Substitutions in an antibody Fv against a DUF6968 family protein

The surface this antibody covered was made of several strands, an acidic loop joining two of them, and part of the target's N-terminal segment. The target was a DUF6968 family protein from Xanthomonadaceae, or possibly one domain of it. Every structure and binding outcome here was computed, and nothing was measured.

Target sequence: MNENQEHVLKRTLKAGSTIVIVTINKPSEDGGDFRCQYTIDDGESRRVSYAMGMDSVQAMQLAMKKIGVDLISLGKKIGNPINWLEDDSEGSGF

Starting Fv: VH: QVQLVQSGAEVKKPGASVKVSCKASGYTFTDHLIHWVRQAPGQGLEWMGWINPNSGRTNYAQKFQGRVTMTRDTSISTAYMELSRLRSDDTAVYYCARNSFRIGGEYYYIFDYWGQGTLVTVSS VL: DIQMTQSPSSLSASVGDRVTITCRASQSVLDYLNWYQQKPGKAPKLLIYAANKLQSGVPSRFSGSGSGTDFTLTISSLQPEDFATYYCQQELTYPWTFGQGTKVEIK

Computed backbone of the complex, before any changes:
Amino acid sequence: MNENQEHVLKRTLKAGSTIVIVTINKPSEDGGDFRCQYTIDDGESRRVSYAMGMDSVQAMQLAMKKIGVDLISLGKKIGNPINWLEDDSEGSGF
Amino acid sequence: QVQLVQSGAEVKKPGASVKVSCKASGYTFTDHLIHWVRQAPGQGLEWMGWINPNSGRTNYAQKFQGRVTMTRDTSISTAYMELSRLRSDDTAVYYCARNSFRIGGEYYYIFDYWGQGTLVTVSS
Amino acid sequence: DIQMTQSPSSLSASVGDRVTITCRASQSVLDYLNWYQQKPGKAPKLLIYAANKLQSGVPSRFSGSGSGTDFTLTISSLQPEDFATYYCQQELTYPWTFGQGTKVEIK
Repeated sequence: MNENQEHVLKRTLKAGSTIVIVTINKPSEDGGDFRCQYTIDDGESRRVSYAMGMDSVQAMQLAMKKIGVDLISLGKKIGNPINWLEDDSEGSGF
Repeated sequence: QVQLVQSGAEVKKPGASVKVSCKASGYTFTDHLIHWVRQAPGQGLEWMGWINPNSGRTNYAQKFQGRVTMTRDTSISTAYMELSRLRSDDTAVYYCARNSFRIGGEYYYIFDYWGQGTLVTVSS
Repeated sequence: DIQMTQSPSSLSASVGDRVTITCRASQSVLDYLNWYQQKPGKAPKLLIYAANKLQSGVPSRFSGSGSGTDFTLTISSLQPEDFATYYCQQELTYPWTFGQGTKVEIK
């Protein structure tokens, strides 16, 4: 397993004028389960977290759900909702 | 062309306060965080905190919480760090440093440009 | 707080030597690890970011490696301008912390 910050998926989002970047790492084996690490970065701080799943697909699915929740909290902190594609009707897509 | 120019050296007594300025030029001041890092004589580097010049938001290392205030004046592209209730172990060179924000579409929190440093001496 | 410990604290070397400096974090910092060079009376200068990425304008004799808790800065062939103090710094979590420094001196 490679512990490097090798991102397999990336999405650039906006909260007003703030650029928010989400990266998702390749799920890796962790004690018989899979760990999917992700980062959310807004230029002031970086959140690094993960989800665990029974296989790599479940780990990634759960990571994306956690990212969605984390982005809602971040939008409240910033004072603007987090949007993809500059259209707030689409939300973050997580 | 990016330049951070700090105010001059200061001598203070214990219990006083000091306010160091950092004037930025050669870039859009509000696009980058400004960090403050200090270095006691013969010692290593110690991160104190940052200010976001766009919003005025700050984040201070817990060690300095309650004693440090970071501000800015965007009209003159200048950041300030004020440290109160000075002690002799606050004697240090105080640096401002610019945080580079995005490289290749990712955030990296690197200090790509630094001020020249401001020596603050605290003695009786 | 994440403690950063460098080894050695100082070393003496000759021009042309290969120099290796290590940095250990008290817990994983992933690859969020930077290296700075500082000469006497000067502000630090960024050399390496993200453990192994060379900053623009930095000579290729500098390289970084490692991840997690153990990191290495290598100077493949030491030059006269490389005599300085080197610091590692983690940027995973606040407060951002530096190693205590490694002084590289002329032998």

Residues are numbered sequentially along each chain, not by an antibody scheme. In the starting model, heavy CDR-H3 lay across target I19, I21 and the stretch from D41 to R46. Heavy CDR-H1 and CDR-H2 met target E44, while the light chain reached target Q5, R46 and V48. Each mutant was built on the incumbent, the best design up to that point, and compared with it.

1. Heavy Y107M replaced a CDR-H3 tyrosine that hydrogen-bonded to the backbone of target I19 and lay against target I19, I21 and D41 to G43. Binding was examined, and the prediction was a gain over the incumbent, so the substitution was kept. Methionine gave up the I19 bond but retained contact with target I21, D41 and G43, plus a backbone bond to R46. A flexible nonpolar chain may have fitted this partly hydrophobic patch more easily than a rigid ring.

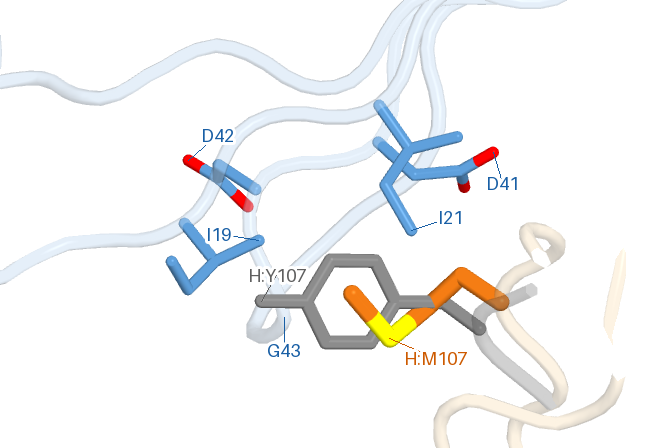
Heavy Y107M beside target I19, I21 and D41 to G43, with the old side chain gray, the new one orange and target residues blue. Only one of the repeated predictions is pictured each time, with dashes for its possible hydrogen bonds; a bond that most other predictions lack is treated as absent in the text.

2. Heavy Y109V/light Y94F changed two tyrosines. Heavy Y109 hydrogen-bonded to target D41 and the backbone of G43 and S45, and light Y94 to the backbone of target E44. The pair was likely a major setback, and no reliable complex was predicted. Both hydroxyls facing the acidic loop were gone, a plausible cause, though the blame could not be divided.

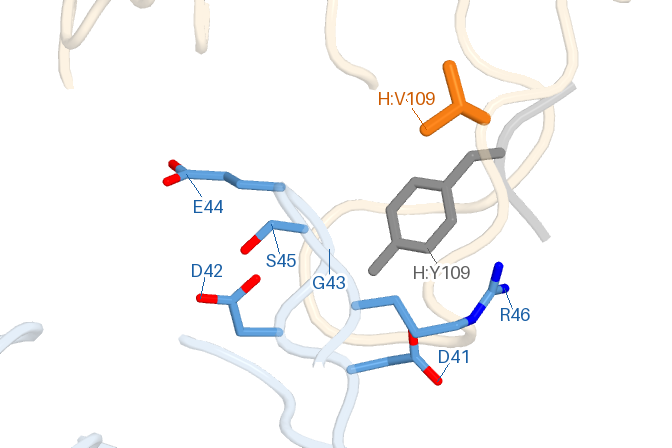
Heavy Y109V, overlaid on the incumbent's pose, with target D41 to R46.

3. Heavy N52Q/S55R altered CDR-H2, where N52 hydrogen-bonded to target E44 and S55 only grazed it. With these substitutions, the target was predicted to find the antibody a much looser partner. Heavy R55 reached the backbone of target I78, but heavy Q52 hardly met E44. The longer amide may have been unable to reproduce asparagine's bond.

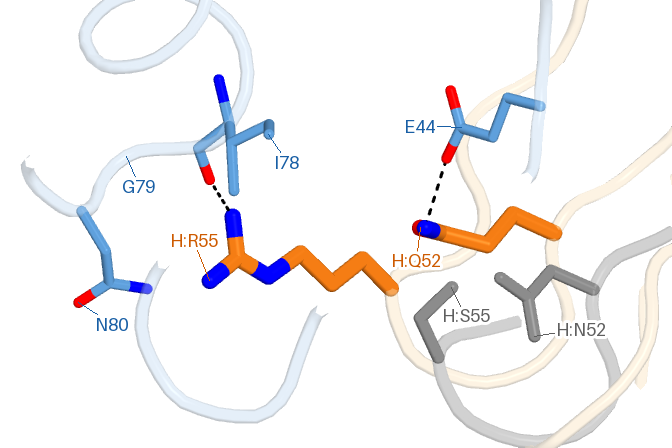
Heavy N52Q/S55R with target E44, I78, G79 and N80.

4. Light Y32H changed a CDR-L1 ring that rested against target R46. The computed result was a large loss relative to the incumbent, with no dependable pose. In this background the smaller, more polar ring may have supported the arginine too little, but there was no trustworthy model to confirm that.

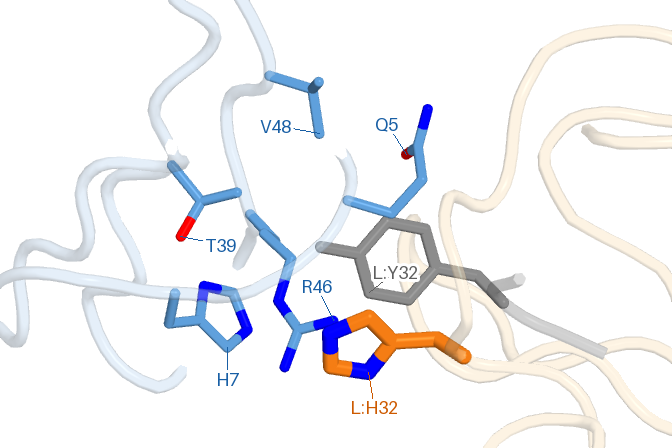
Light Y32H with target Q5, H7, T39, R46 and V48.

5. Heavy E106M/M107I changed neighbours in CDR-H3. E106 formed a salt bridge with target K10 and a hydrogen bond to H7, while M107 touched target I21, D41 and G43. This was likely a setback. Heavy I107 kept similar contacts, whereas heavy M106 lay against target K10 and T23 without either polar interaction. Losing the charge pair was a reasonable explanation, though neither change was tested alone.

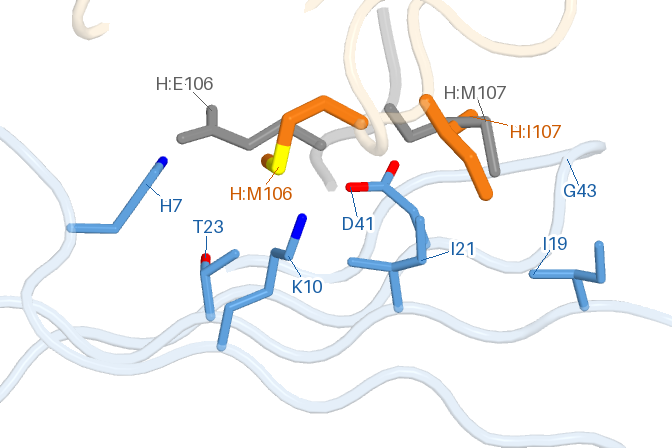
Heavy E106M/M107I with target H7, K10, I19, I21, T23 and D41.

6. Heavy S100K/M107Y replaced a serine bonded to the backbone of target G43 and returned tyrosine to the position beside target I21. The antibody was expected to become a far looser partner, and its placement was uncertain. Tyrosine had been accommodated in the starting design, so suspicion fell on the lysine, perhaps too long for a site so near the target's backbone.

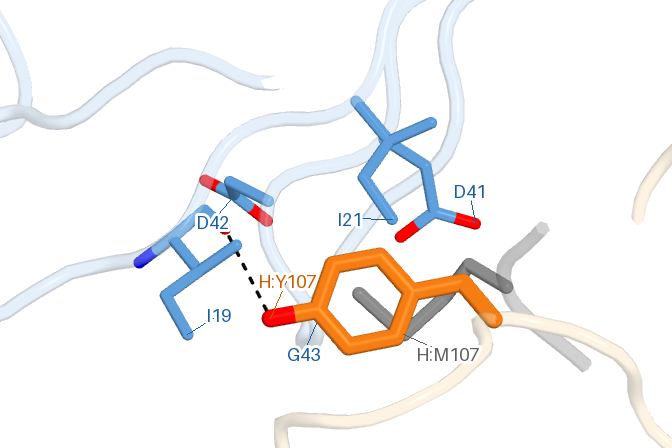
Heavy M107Y with target I19, I21 and D41 to G43.

7. Heavy Y108H/light L92F changed residues with only marginal contacts, both to target R46 and the leucine also to V48. Modelled binding showed a large loss against the incumbent, and no convincing complex emerged. Such faint contacts did not explain the result. Heavy Y108 may have helped shape CDR-H3.

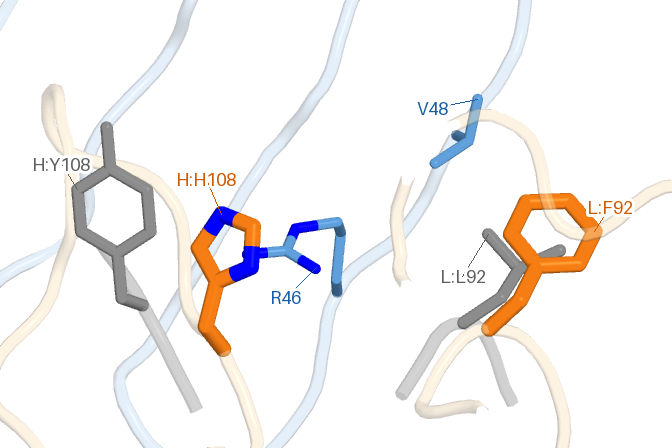
Heavy Y108H/light L92F, overlaid on the incumbent's pose, with target R46 and V48.

8. Light W96F shrank a CDR-L3 residue that made no consistent contact with the target. It was likely a severe setback, leaving the binding pose unresolved. This position commonly lies where the heavy and light domains meet, so the tryptophan may have supported the binding loops from beneath.

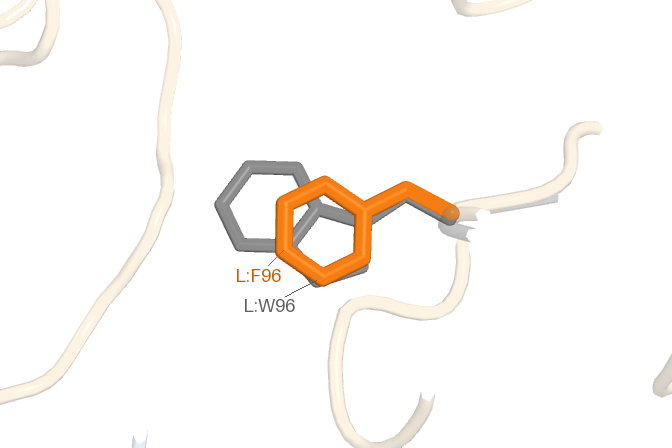
Light W96F, overlaid on the incumbent's pose, with no target residue near enough to draw.

9. Heavy F101V/light L30E replaced a phenylalanine with no stable target contact and a leucine that brushed target Q5, Q37 and V48. The target was predicted to find this mutant a tighter partner, and it became the incumbent. Light E30 hydrogen-bonded to target H7, N25 and Q37, despite the like charge of target E6 nearby. Heavy V101 touched target G43, and heavy M107 now reached I19 and D42. A carboxylate seemed to suit the polar patch, but the valine could also have contributed.

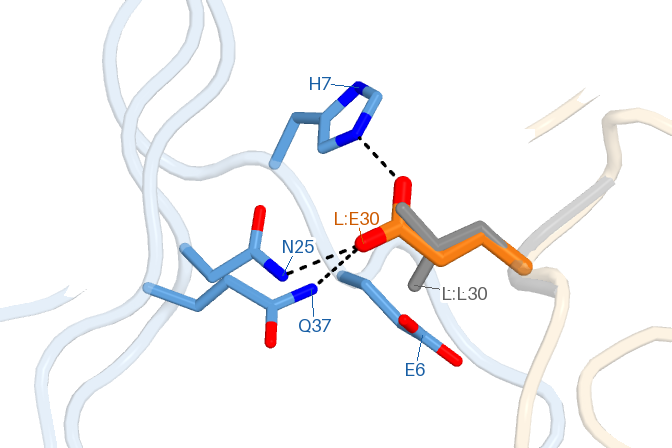
Light L30E with target E6, H7, N25 and Q37, the earlier binder overlaid on the mutant's pose.

10. Heavy I103F/Y108D changed an isoleucine resting on target I19 and the tyrosine at the fringe of target R46. The predicted result was a large loss relative to the incumbent, without a credible pose. Phenylalanine may have crowded I19, or aspartate may have unsettled CDR-H3. Both mutants lacking heavy Y108 had fared badly, although each carried a second substitution.

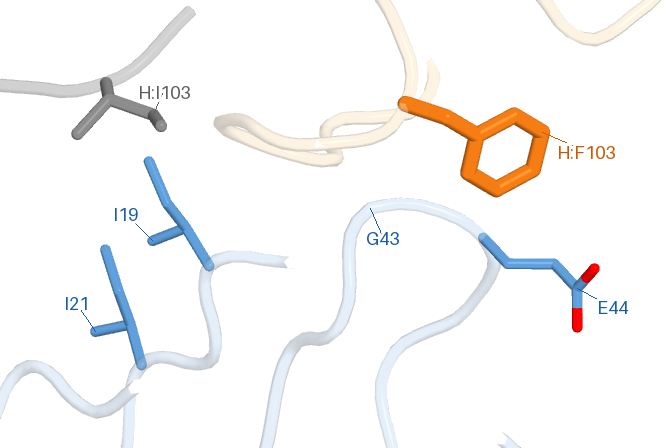
Heavy I103F, overlaid on the incumbent's pose, with target I19, I21, G43 and E44.

11. Heavy N99L/light Y32H replaced an asparagine that skimmed target G43 and the tyrosine now lying against target H7 and R46. The combination was likely a wash and was not kept. Heavy L99 remained peripheral, while light H32 stayed against target R46 and hydrogen-bonded to it. That bond may have offset losses elsewhere, including the bond from light Y94 to target E44.

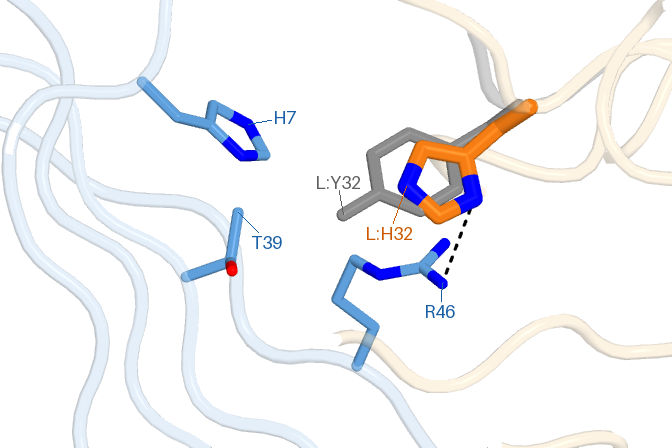
Light Y32H with target H7, T39 and R46.

12. Light Y32H was then tried alone, again replacing the ring against target H7 and R46. The target was expected to find the antibody an essentially unchanged partner, so the incumbent stayed. Histidine bonded to target R46 once more, though heavy E106 lost its salt bridge to target K10. The same substitution had been very costly in mutant 4. Heavy V101 and light E30, acquired since, apparently made it tolerable, showing how an outcome can depend on background.

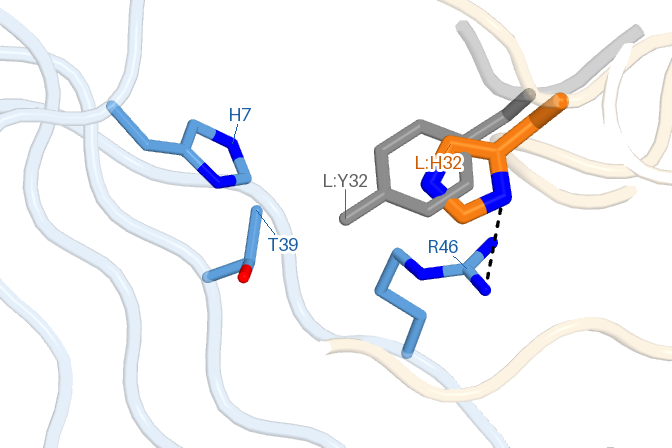
Light Y32H alone, with target H7, T39 and R46.

13. Heavy M107Y/light E30L reverted two positions: the methionine on target I19, I21, D41 and D42, and the glutamate bonded to target H7, N25 and Q37. Computed binding showed a loss relative to the incumbent. Tyrosine recovered its bond to the target I19 backbone, but leucine merely touched target Q37. Heavy V101 was still present, so it was evidently not enough to hold the gains by itself.

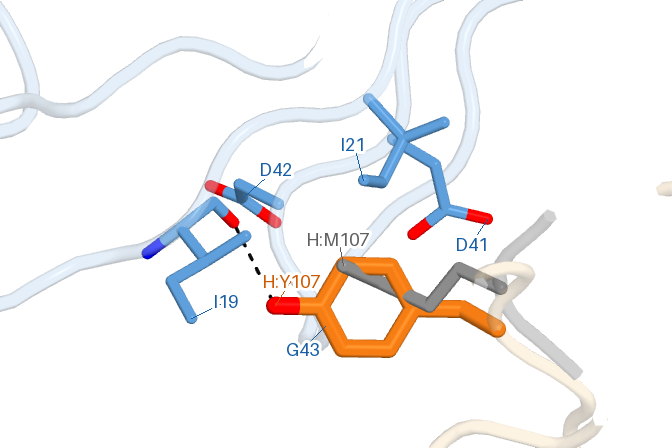
Heavy M107Y with target I19, I21 and D41 to G43.

14. Heavy E106S/light E30F removed two glutamates that both bonded to target H7. The heavy one also paired with target K10, and the light one with N25 and Q37. This was likely a major setback, and the complex could not be modelled with confidence. Serine is short and uncharged, and phenylalanine lacks polar groups, so probably neither could sustain that network.

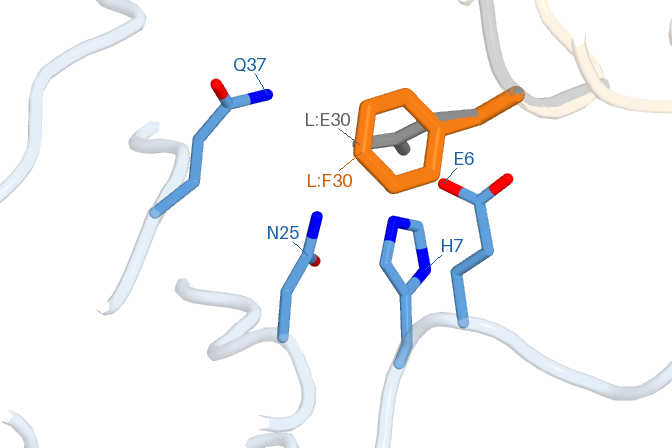
Light E30F, overlaid on the incumbent's pose, with target E6, H7, N25 and Q37.

15. Heavy Y109F removed just the hydroxyl from the tyrosine bonded to target D41 and the backbone of G43 and S45. The prediction made the antibody a much looser partner. The ring still lay against target S45 and R46, but its hydrogen bonds vanished and the pose shifted. This single substitution suggested that the hydroxyl anchored the acidic loop, consistent with mutant 2.

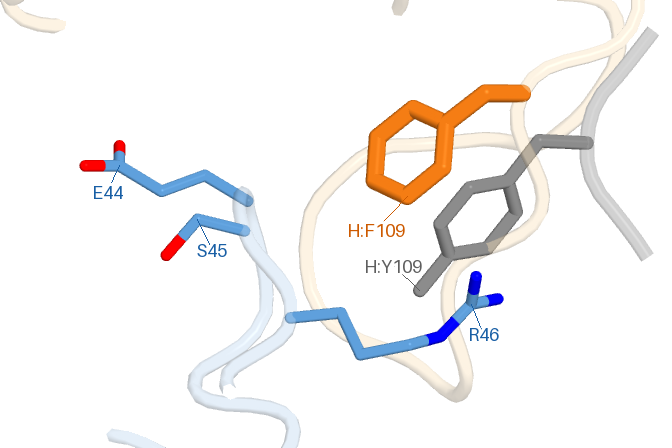
Heavy Y109F with target E44, S45 and R46, the earlier binder overlaid on the mutant's pose.

16. Heavy L33H/light E91R changed a leucine against target E44 and a glutamate salt-bridged to target R46. The modelled result was a large loss relative to the incumbent, with no settled pose. The charge reversal would have set arginine against arginine, the most obvious liability, though the histidine's share was unknown.

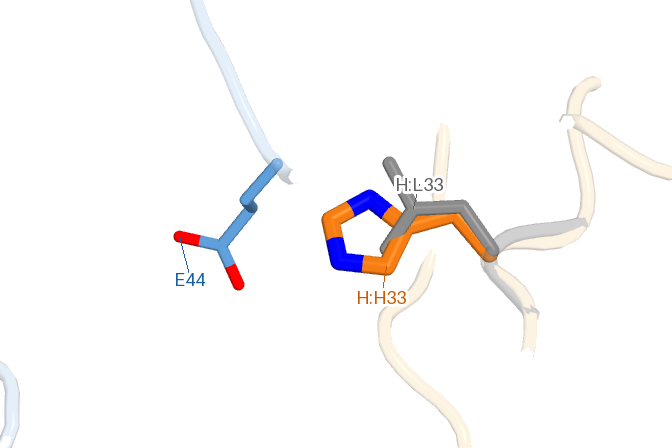
Heavy L33H, overlaid on the incumbent's pose, with target E44.

17. Heavy N99L/light L92F replaced the asparagine at the edge of target G43 and a leucine that touched target V48 and bonded through its backbone to R46. The pair was likely an improvement and was carried forward. Heavy L99 still had little contact, while light F92 kept the leucine's interactions and added packing against target R46. The broader ring plausibly helped, although it was never tested alone. Its tolerance here pointed to heavy Y108H, or the older background, as the trouble in mutant 7.

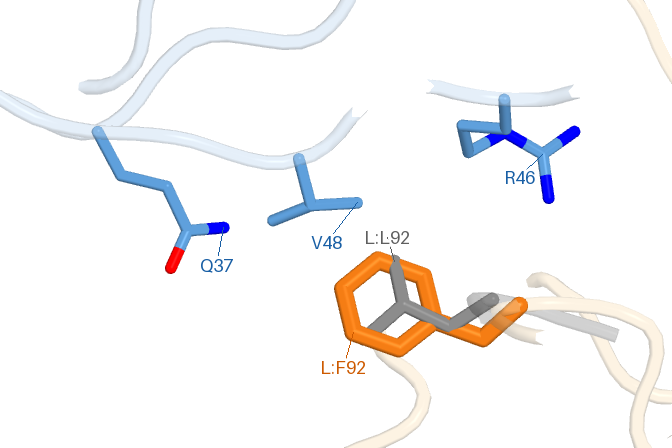
Light L92F with target Q37, R46 and V48.

18. Heavy L33F/M107W enlarged the leucine against target E44 and the methionine on target I19, I21, D41 and D42. The target was predicted to find this a far looser partner, and no reliable pose was obtained. Either ring could have overfilled its site, so the incumbent was retained.

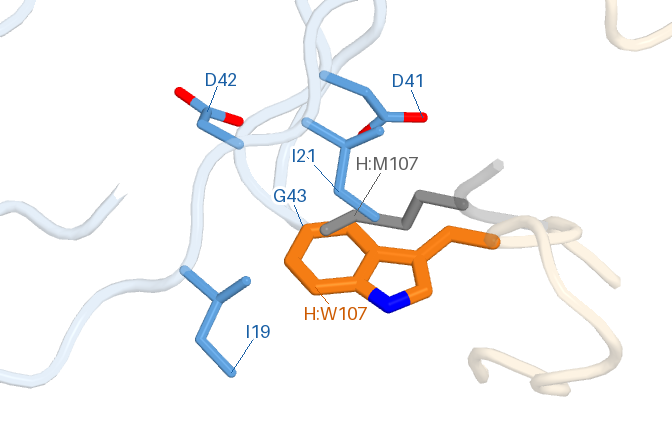
Heavy M107W, overlaid on the incumbent's pose, with target I19, I21 and D41 to G43.

The best design overall was mutant 17, carrying heavy N99L/F101V/Y107M and light L30E/L92F. Its interface was modelled with confidence, and its predicted binding was far better than that of the starting antibody.

Final Fv: VH: QVQLVQSGAEVKKPGASVKVSCKASGYTFTDHLIHWVRQAPGQGLEWMGWINPNSGRTNYAQKFQGRVTMTRDTSISTAYMELSRLRSDDTAVYYCARLSVRIGGEMYYIFDYWGQGTLVTVSS VL: DIQMTQSPSSLSASVGDRVTITCRASQSVEDYLNWYQQKPGKAPKLLIYAANKLQSGVPSRFSGSGSGTDFTLTISSLQPEDFATYYCQQEFTYPWTFGQGTKVEIK

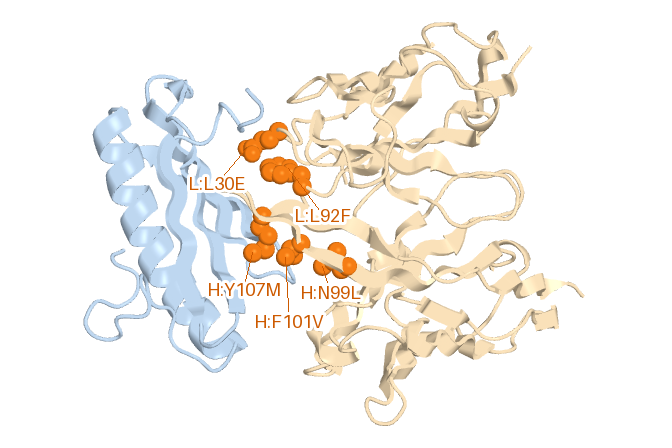
The final complex, with the target pale blue, the antibody pale orange and the side chains that differ from the start as orange spheres.

The predictions favored a binder that gripped the target's acidic loop with well-placed hydrogen bonds, most clearly from the hydroxyl of heavy Y109. Target E44 was held by heavy N52, heavy R57 and light Y94, with heavy L33 and W50 alongside. Target R46 suited an acid at light 91 flanked by aromatic rings at light 32 and 92. The patch at target I19 and I21 preferred flexible methionine to tyrosine at heavy 107, and the better designs offered glutamates at heavy 106 and light 30 to target H7, K10, N25 and Q37.

The predictions argued against removing those polar groups, placing a positive charge opposite target R46, or adding bulk at heavy 33, 52, 100 and 103 or tryptophan at heavy 107, though most of these warnings came from paired substitutions. They also favored keeping light W96 and, less certainly, heavy Y108, which seemed to matter despite having little or no contact with the target.